Q: What surface does the nanobody cover on its target, a DUF5615 domain-containing protein from Alphaproteobacteria?

Target sequence: MRFLLDENVAKSVCDMLIENGHEAEFVRDLLPAGSADQLVAALAEAQRSILVSHDKDFRSIAPRIPDGQRAKFRSLSMLRLMCPEFAAAGRVKHCLPFIELEFAESAKRHDTRMIVEVKKAMISIYL

Starting nanobody: DVQLVESGGGLVQPGGSLRLSCAASGRTISDHAMGWFRQAPGKAREFVVAISWSGITFDAVSLEGRFTISRDNAKNTVYLQINSLRPEDTAVYYCASYYRRPLSGGGSYDVLDYWGQGTLVTVSS

A model of the two together, with the target as the first chain:
């Protein structure tokens, strides 16, 4: 899988994803600081990257996408971290095999968006 | 609830092969994702291989395809085939089961996980 990490995600999460055979990059390494949310969403969609953030208003990115491009971004998948930043790498590592299965299963659907919430003790999935 | 019992562990020679079994009871696992994990002494538990409810499989890239998962839903059992065993494969191997519990309103769910007690595999050096 390929992950695109928001600025508030710990570097340890990025390092753990790479160690586990995934591609991971920070938005700040690809786009200037303050880049528009629709540009971030377009990049993630084009790469088929999973957008990773701690922000609880993660879905606020979608309303900023221009009307003519909204159908293109409806398949943008997200990993929302609802655990403490210091524990995020270990928590995501524990859940990663199941997250990968869920994304592999979602790829069988033609028009798929999946929001995965990694909580302290459980995962919730929104299709 | 699901109970998982691993079996088939033991002492093996390097280069050998071994097949582990994970028998599930309490619930039919046909709609579960199943996985194998391992924990070497003094190390964190690590992922080995998984299979989805529809039969999609993937393994840890570092294991170079030496580990194959299969499932027999009629027997409510999953298997782990380990080939070309190396001393670094010495670990306790755990079976895990992941159940998708539907949330109200459809289209979303919580994930519940169940774990076995493990079976020891020792590869002589």
């Amino acid at each position: 899988m390929r992950f695109l990490l928001d600025e508030n995600v710990a570097k340890s999460v990025c390092d753990m994803l790479i160690e586990n055979g995934h591609e991971a990059e920070f938005v700040r390494d690809l786009l200037p600081a303050g880049s528009a949310d629709q540009l971030v969403a377009a990049l993630a969609e084009a790469q088929r990257s999973i957008l990773v953030s701690h922000d609880k208003d993660f879905r606020s990115i979608a309303p900023r996408i221009p009307d003519g491009q909204r159908a293109k971004f409806r398949s943008l998948s997200m990993l929302r971290l609802m655990c403490p930043e210091f524990a995020a790498a270990g928590r995501v590592k524990h859940c990663l095999p199941f997250i990968e299965l869920e994304f592999a299963e979602s790829a069988k659907r033609h028009d798929t968006r999946m929001i995965v919430e990694v909580k302290k003790a459980m995962i919730s999935i929104y299709l | 609830d699901v109970q998982l019992v691993e079996s088939g562990g033991g002492l093996v020679q390097p280069g050998g092969s071994l097949r582990l079994s994970c028998a599930a009871s309490g619930r039919t696992i046909s709609d579960h994702a199943m996985g194998w994990f391992r924990q070497a002494p003094g190390k964190a538990r690590e992922f080995v291989v998984a299979i989805s409810w529809s039969g999609i499989t993937f393994d840890a890239v570092s294991l170079e395809g030496r580990f194959t998962i299969s499932r027999d839903n009629a027997k409510n059992t999953v298997y782990l085939q380990i080939n070309s065993l190396r001393p670094e494969d010495t670990a306790v191997y755990y079976c895990a089961s992941y159940y998708r519990r539907p949330l109200s309103g459809g289209g979303s769910y919580d994930v519940l996980d169940y774990w076995g007690q493990g079976t020891l595999v020792t590869v002589s050096s």

A: It covers a helix and a neighbouring strand. The target's helix offers hydrophobic P97, F98 and L101, followed by charged E102, E105 and K108. The nanobody's CDR2 lies along it, while CDR3 pairs backbone to backbone with target I123, I125 and L127. Numbering is sequential along each chain, with no antibody scheme. All structures and binding outcomes here are computed rather than measured.

Q: What does A50M+G107D+D110V do to the nanobody?

A: It is predicted to weaken binding greatly, and the mutant has no reliable placement. In the parent, A50 in CDR2 touches target L101. In CDR3, G107 makes a backbone hydrogen bond with target L127, while D110 rests against target M122 and hydrogen-bonds to S124. Valine cannot make that side-chain bond, and the other two changes add bulk, but their effects cannot be separated.

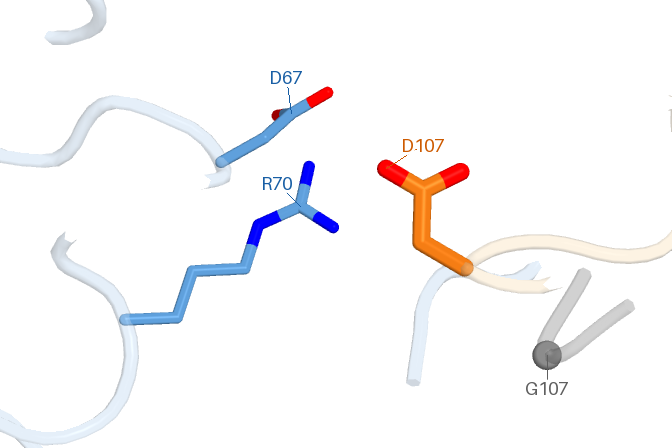
G107D near target D67 and R70, with the old side chain gray, the new one orange and target residues blue. Throughout, dashed lines are the polar contacts of just the one model drawn; the text counts only contacts that most of the models share.

Q: What about S54T+Y98H+R100Y?

A: This mutant is predicted to bind far worse, and its position is uncertain. The parent's S54 in CDR2 hydrogen-bonds to target E105 and K108. In CDR3, Y98 lies against target F98, which R100 only grazes. Threonine keeps a hydroxyl, whereas histidine offers a smaller, more polar ring, so Y98H is a plausible but unproven culprit.

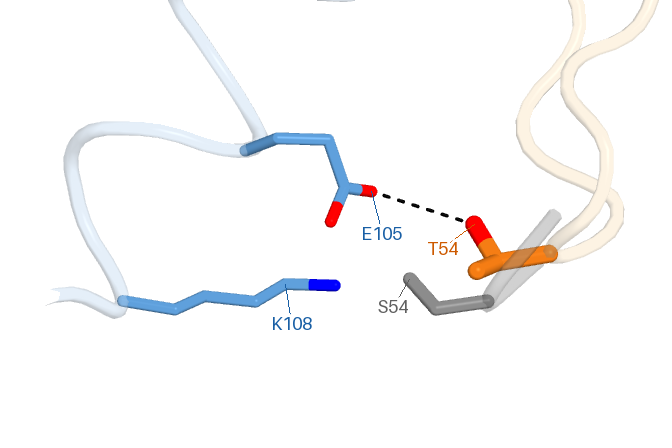
S54T beside target E105 and K108.

Q: And A33G+S52E+V111I?

A: A far weaker binder is expected, with no dependable binding geometry. The parent's A33 in CDR1 and V111 in CDR3 both touch target F98, and S52 in CDR2 hydrogen-bonds to target E105. Glutamate there would replace a hydrogen-bond donor with a like charge, and glycine removes a methyl group beside the ring. Either could contribute.

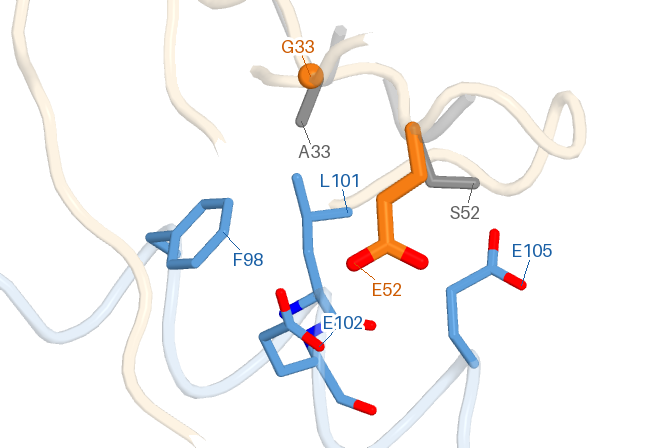
S52E and A33G, laid onto the parent's pose, near target F98, L101, E102 and E105.

Q: How does W53Y fare?

A: Predicted binding is about the same. In CDR2, tryptophan touches target F98 and E105, while tyrosine keeps only E105. Elsewhere, binder W115 gains contact with target H94, but binder Y109 loses target E102 and binder F58 loses target P97. The larger ring seems dispensable, and the parent stays.

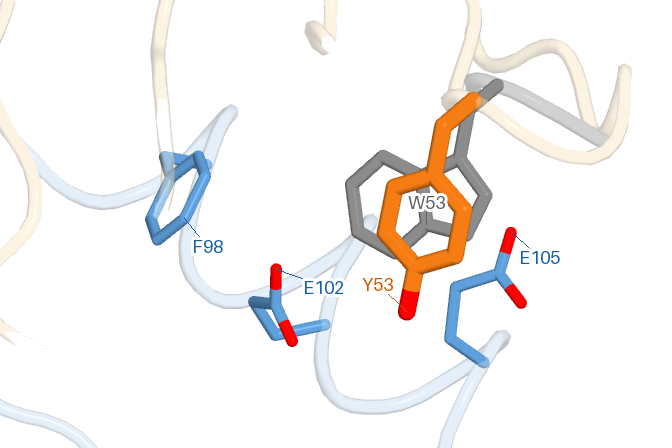
W53Y with target F98, E102 and E105.

Q: What happens with S52V+S108I+V111Y?

A: The combination is predicted to weaken binding sharply, leaving no trustworthy model of the complex. Valine removes the hydroxyl that binder S52 offers target E105. In CDR3, isoleucine enlarges S108 beside target Y126, and tyrosine puts a large ring where V111 fits against target F98 and I123. A lost bond and crowding are both possible causes.

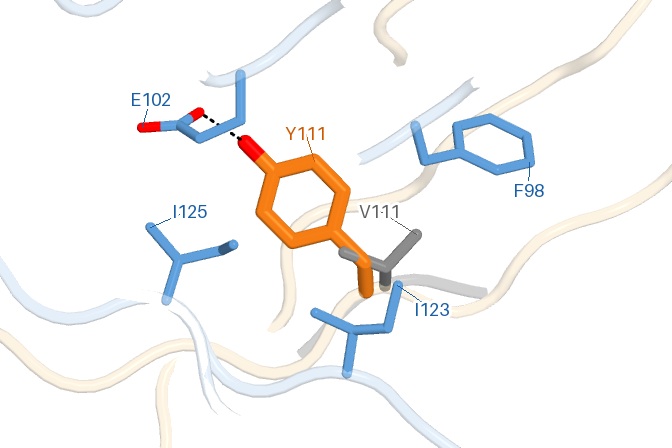
V111Y among target F98, E102, I123 and I125.

Q: And R100M+Y109T+D113N, all in CDR3?

A: The mutant is expected to be a much weaker binder, and it cannot be placed with confidence. The parent's Y109 touches target I125, pairs with its backbone and hydrogen-bonds to target E102. Threonine is too short to offer the same reach. Binder R100 and D113 make only marginal contacts, yet their changes may share the blame.

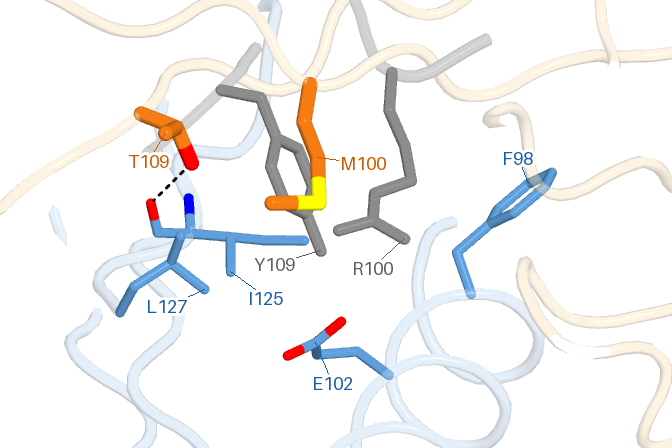
Y109T and R100M near target F98, E102, I125 and L127.

Q: What does F58V do?

A: It is predicted to strengthen binding. This CDR2 phenylalanine covers target P97, E100 and L101, and valine keeps the latter two. Binder S52 takes over from A50 in touching target L101, and binder W115 reaches target H94. A smaller hydrophobic side chain may let the nanobody settle more comfortably on the helix. This mutant becomes the parent.

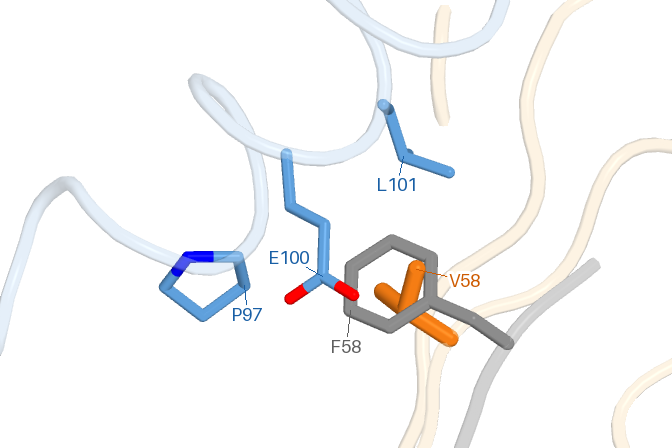
F58V against target P97, E100 and L101.

Q: How about M34V+W53Y+V111M?

A: It is predicted to bind worse. Binder position 34, in CDR1, has no consistent target contact either way. Binder Y53 still touches target E105 and now hydrogen-bonds to E102. Binder M111 keeps the backbone bond to target I123, but its side chain leaves target F98 and I123 for E102 and I125. Since W53Y alone is neutral in the earlier parent, the loss of valine's compact fit is a likely cause, though M34V could act indirectly.

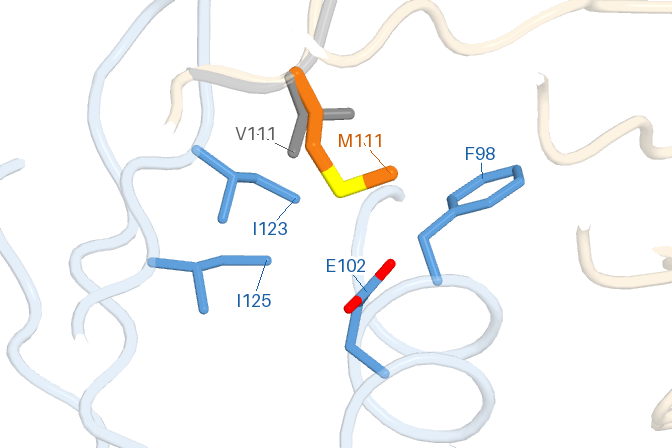
V111M with target F98, E102, I123 and I125.

Q: What about S54T+G106R+S108L?

A: A stronger binder is expected, and it becomes the parent. Binder T54 keeps the hydrogen bonds to target E105 and K108 and adds close contact with E105, plausibly through its methyl group. In CDR3, R106 brushes target P66, where glycine has no steady partner, and L108 touches target Y126 as serine does. Binder R100 also settles against target F98. No single change can take the credit, but threonine is evidently acceptable at 54.

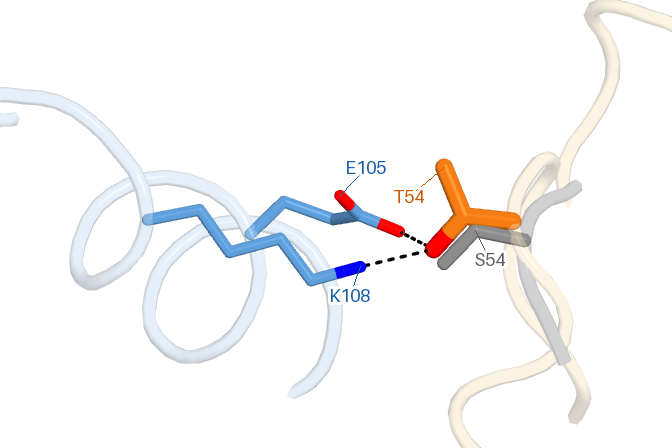
S54T next to target E105 and K108.

Q: And V58I?

A: Predicted binding hardly moves. Isoleucine keeps target E100 and L101 and reaches P97 as well. The starting phenylalanine also touches that proline, so reaching it from here seems to offer little. The parent keeps valine.

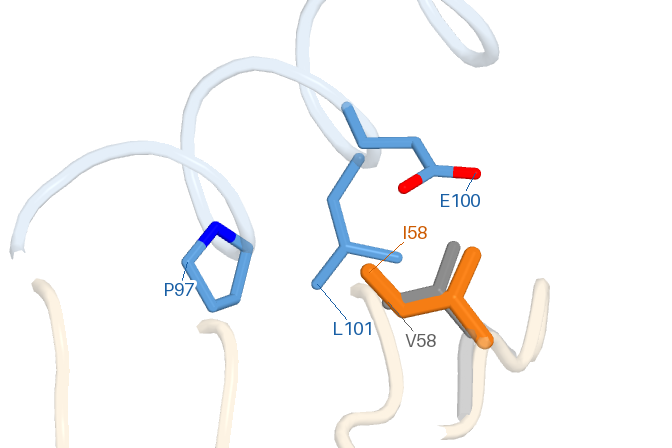
V58I beside target P97, E100 and L101.

Q: What does Y98M do?

A: This change is predicted to weaken binding. Methionine still touches target F98, and binder F37 gains contact with that ring, but binder R100 and V111 both lose it. A flat, rigid tyrosine probably organizes the side chains around the target's ring better than a flexible one does.

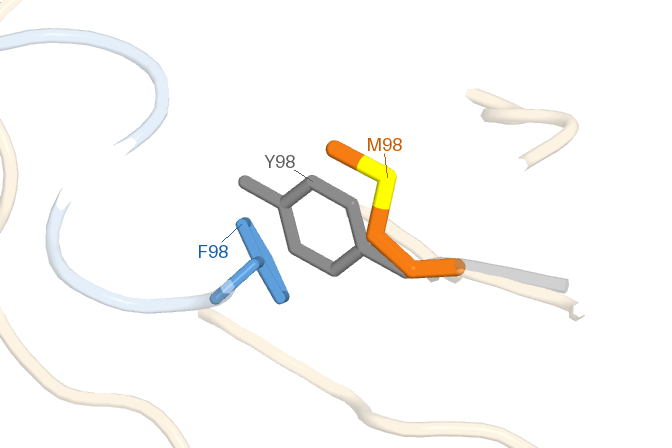
Y98M against target F98.

Q: How does Y109L compare with the parent?

A: It is predicted to bind about as well. Both side chains touch target I125 and L127, and the backbone bond to I125 remains. In this parent, tyrosine has no hydrogen bond to target E102 to lose, so hydrophobic bulk appears sufficient. Tyrosine stays.

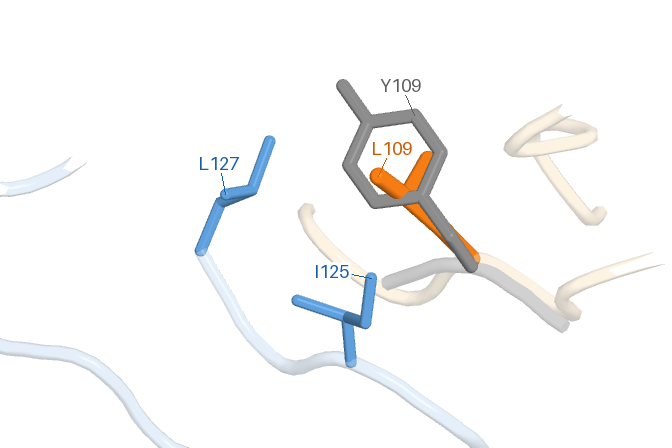
Y109L with target I125 and L127.

Q: And I56P+Y98L+Y109L?

A: The mutant is predicted to bind far worse, and it shifts on the target. In CDR2, P56 keeps isoleucine's contacts with target A104 and K108 but loses E105. Binder L98 still touches target F98, while binder A33 and R100 lose it, and R100 loses a salt bridge to target E102. Binder L109 now only skims the strand, without its backbone bond. New hydrogen bonds from binder W53 and T54 to the helix do not compensate. With Y109L neutral alone, suspicion falls on proline's backbone constraint and the lost ring at 98.

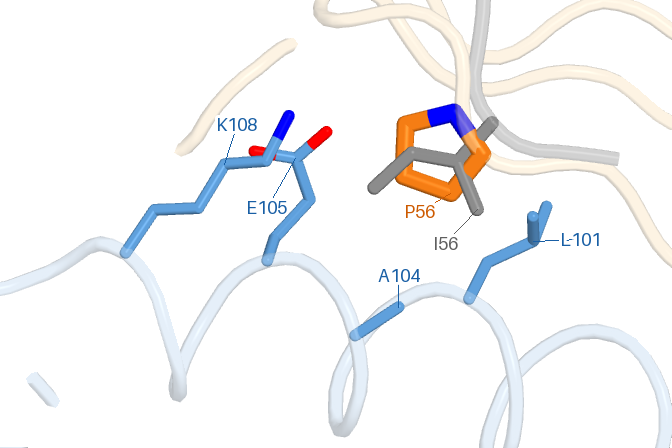
I56P near target L101, A104, E105 and K108.

Q: What happens with W53Y+L108S+D113E?

A: Together they are predicted to strengthen binding, making this mutant the parent. Binder Y53 keeps target E105 and adds a hydrogen bond to target R109. The longer E113 hydrogen-bonds to target H94, which aspartate only grazes, and the restored S108 still touches target Y126. Binder Y109 regains its bond to target E102 and binder I56 reaches target L101, though CDR3 loosens its hold on target L127 and binder R100 leaves target F98. The added polar bonds may explain the gain, but W53Y alone is neutral in an earlier parent, and neither other change is isolated.

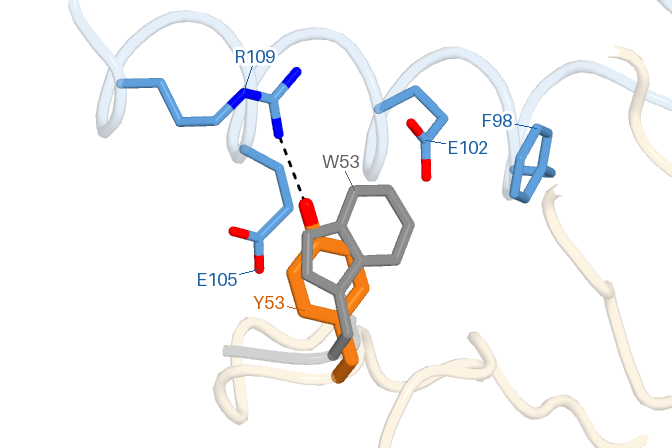
W53Y with target F98, E102, E105 and R109.

Q: What about Y98R+R101G+G107N?

A: A weaker binder is expected. In CDR3, R98 still lies against target F98, G101 gives up arginine's faint touch on target M122, and N107 restores the backbone bond to target L127. However, binder Y53 loses its bond to target R109, and binder Y109 loses target E102. A charge may suit the hydrophobic site poorly, and glycine may loosen the loop, but the causes remain entangled.

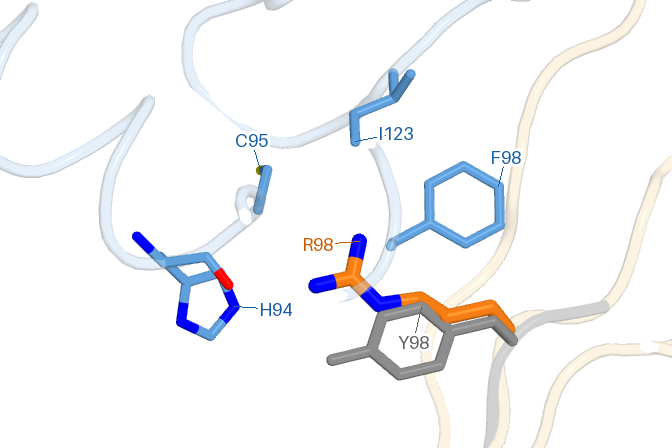
Y98R near target H94, C95, F98 and I123.

Q: Which design comes out best overall?

A: The one carrying W53Y+S54T+F58V+G106R+D113E. It is predicted to bind far better than the starting nanobody, with a confidently modelled interface.

Its sequence: DVQLVESGGGLVQPGGSLRLSCAASGRTISDHAMGWFRQAPGKAREFVVAISYTGITVDAVSLEGRFTISRDNAKNTVYLQINSLRPEDTAVYYCASYYRRPLSGRGSYDVLEYWGQGTLVTVSS

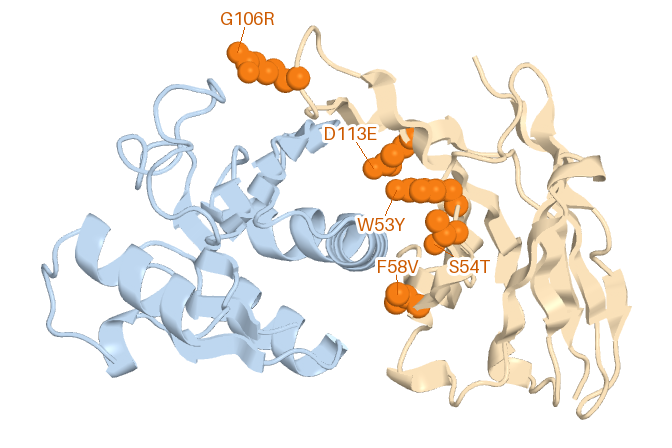
The whole final complex, with the target pale blue, the binder pale orange and side chains that differ from the start as orange spheres.

Q: What does this target want from a binder?

A: The predictions favor a close hydrophobic fit around target F98, supplied by binder A33, an aromatic Y98 and a compact V111. Beside target L101, valine or isoleucine at binder 58 is preferred to phenylalanine, with I56 covering more of the helix.

At the helix's charged end, they favor small hydroxyl side chains at binder 52 and 54 for target E105 and K108. Binder Y53 and E113 add hydrogen bonds to target R109 and H94, although their individual value is uncertain. Along the strand, binder 109 and 111 pair with the backbone of target I125 and I123, and D110 bonds to target S124. Either tyrosine or leucine serves at binder 109.

The clearest thing to avoid is replacing binder Y98, since every mutant that does so is predicted to bind worse. On the weaker evidence of combined changes, the predictions also disfavor losing the hydroxyl at binder 52, enlarging 111, putting proline at 56 and shrinking 109 to threonine.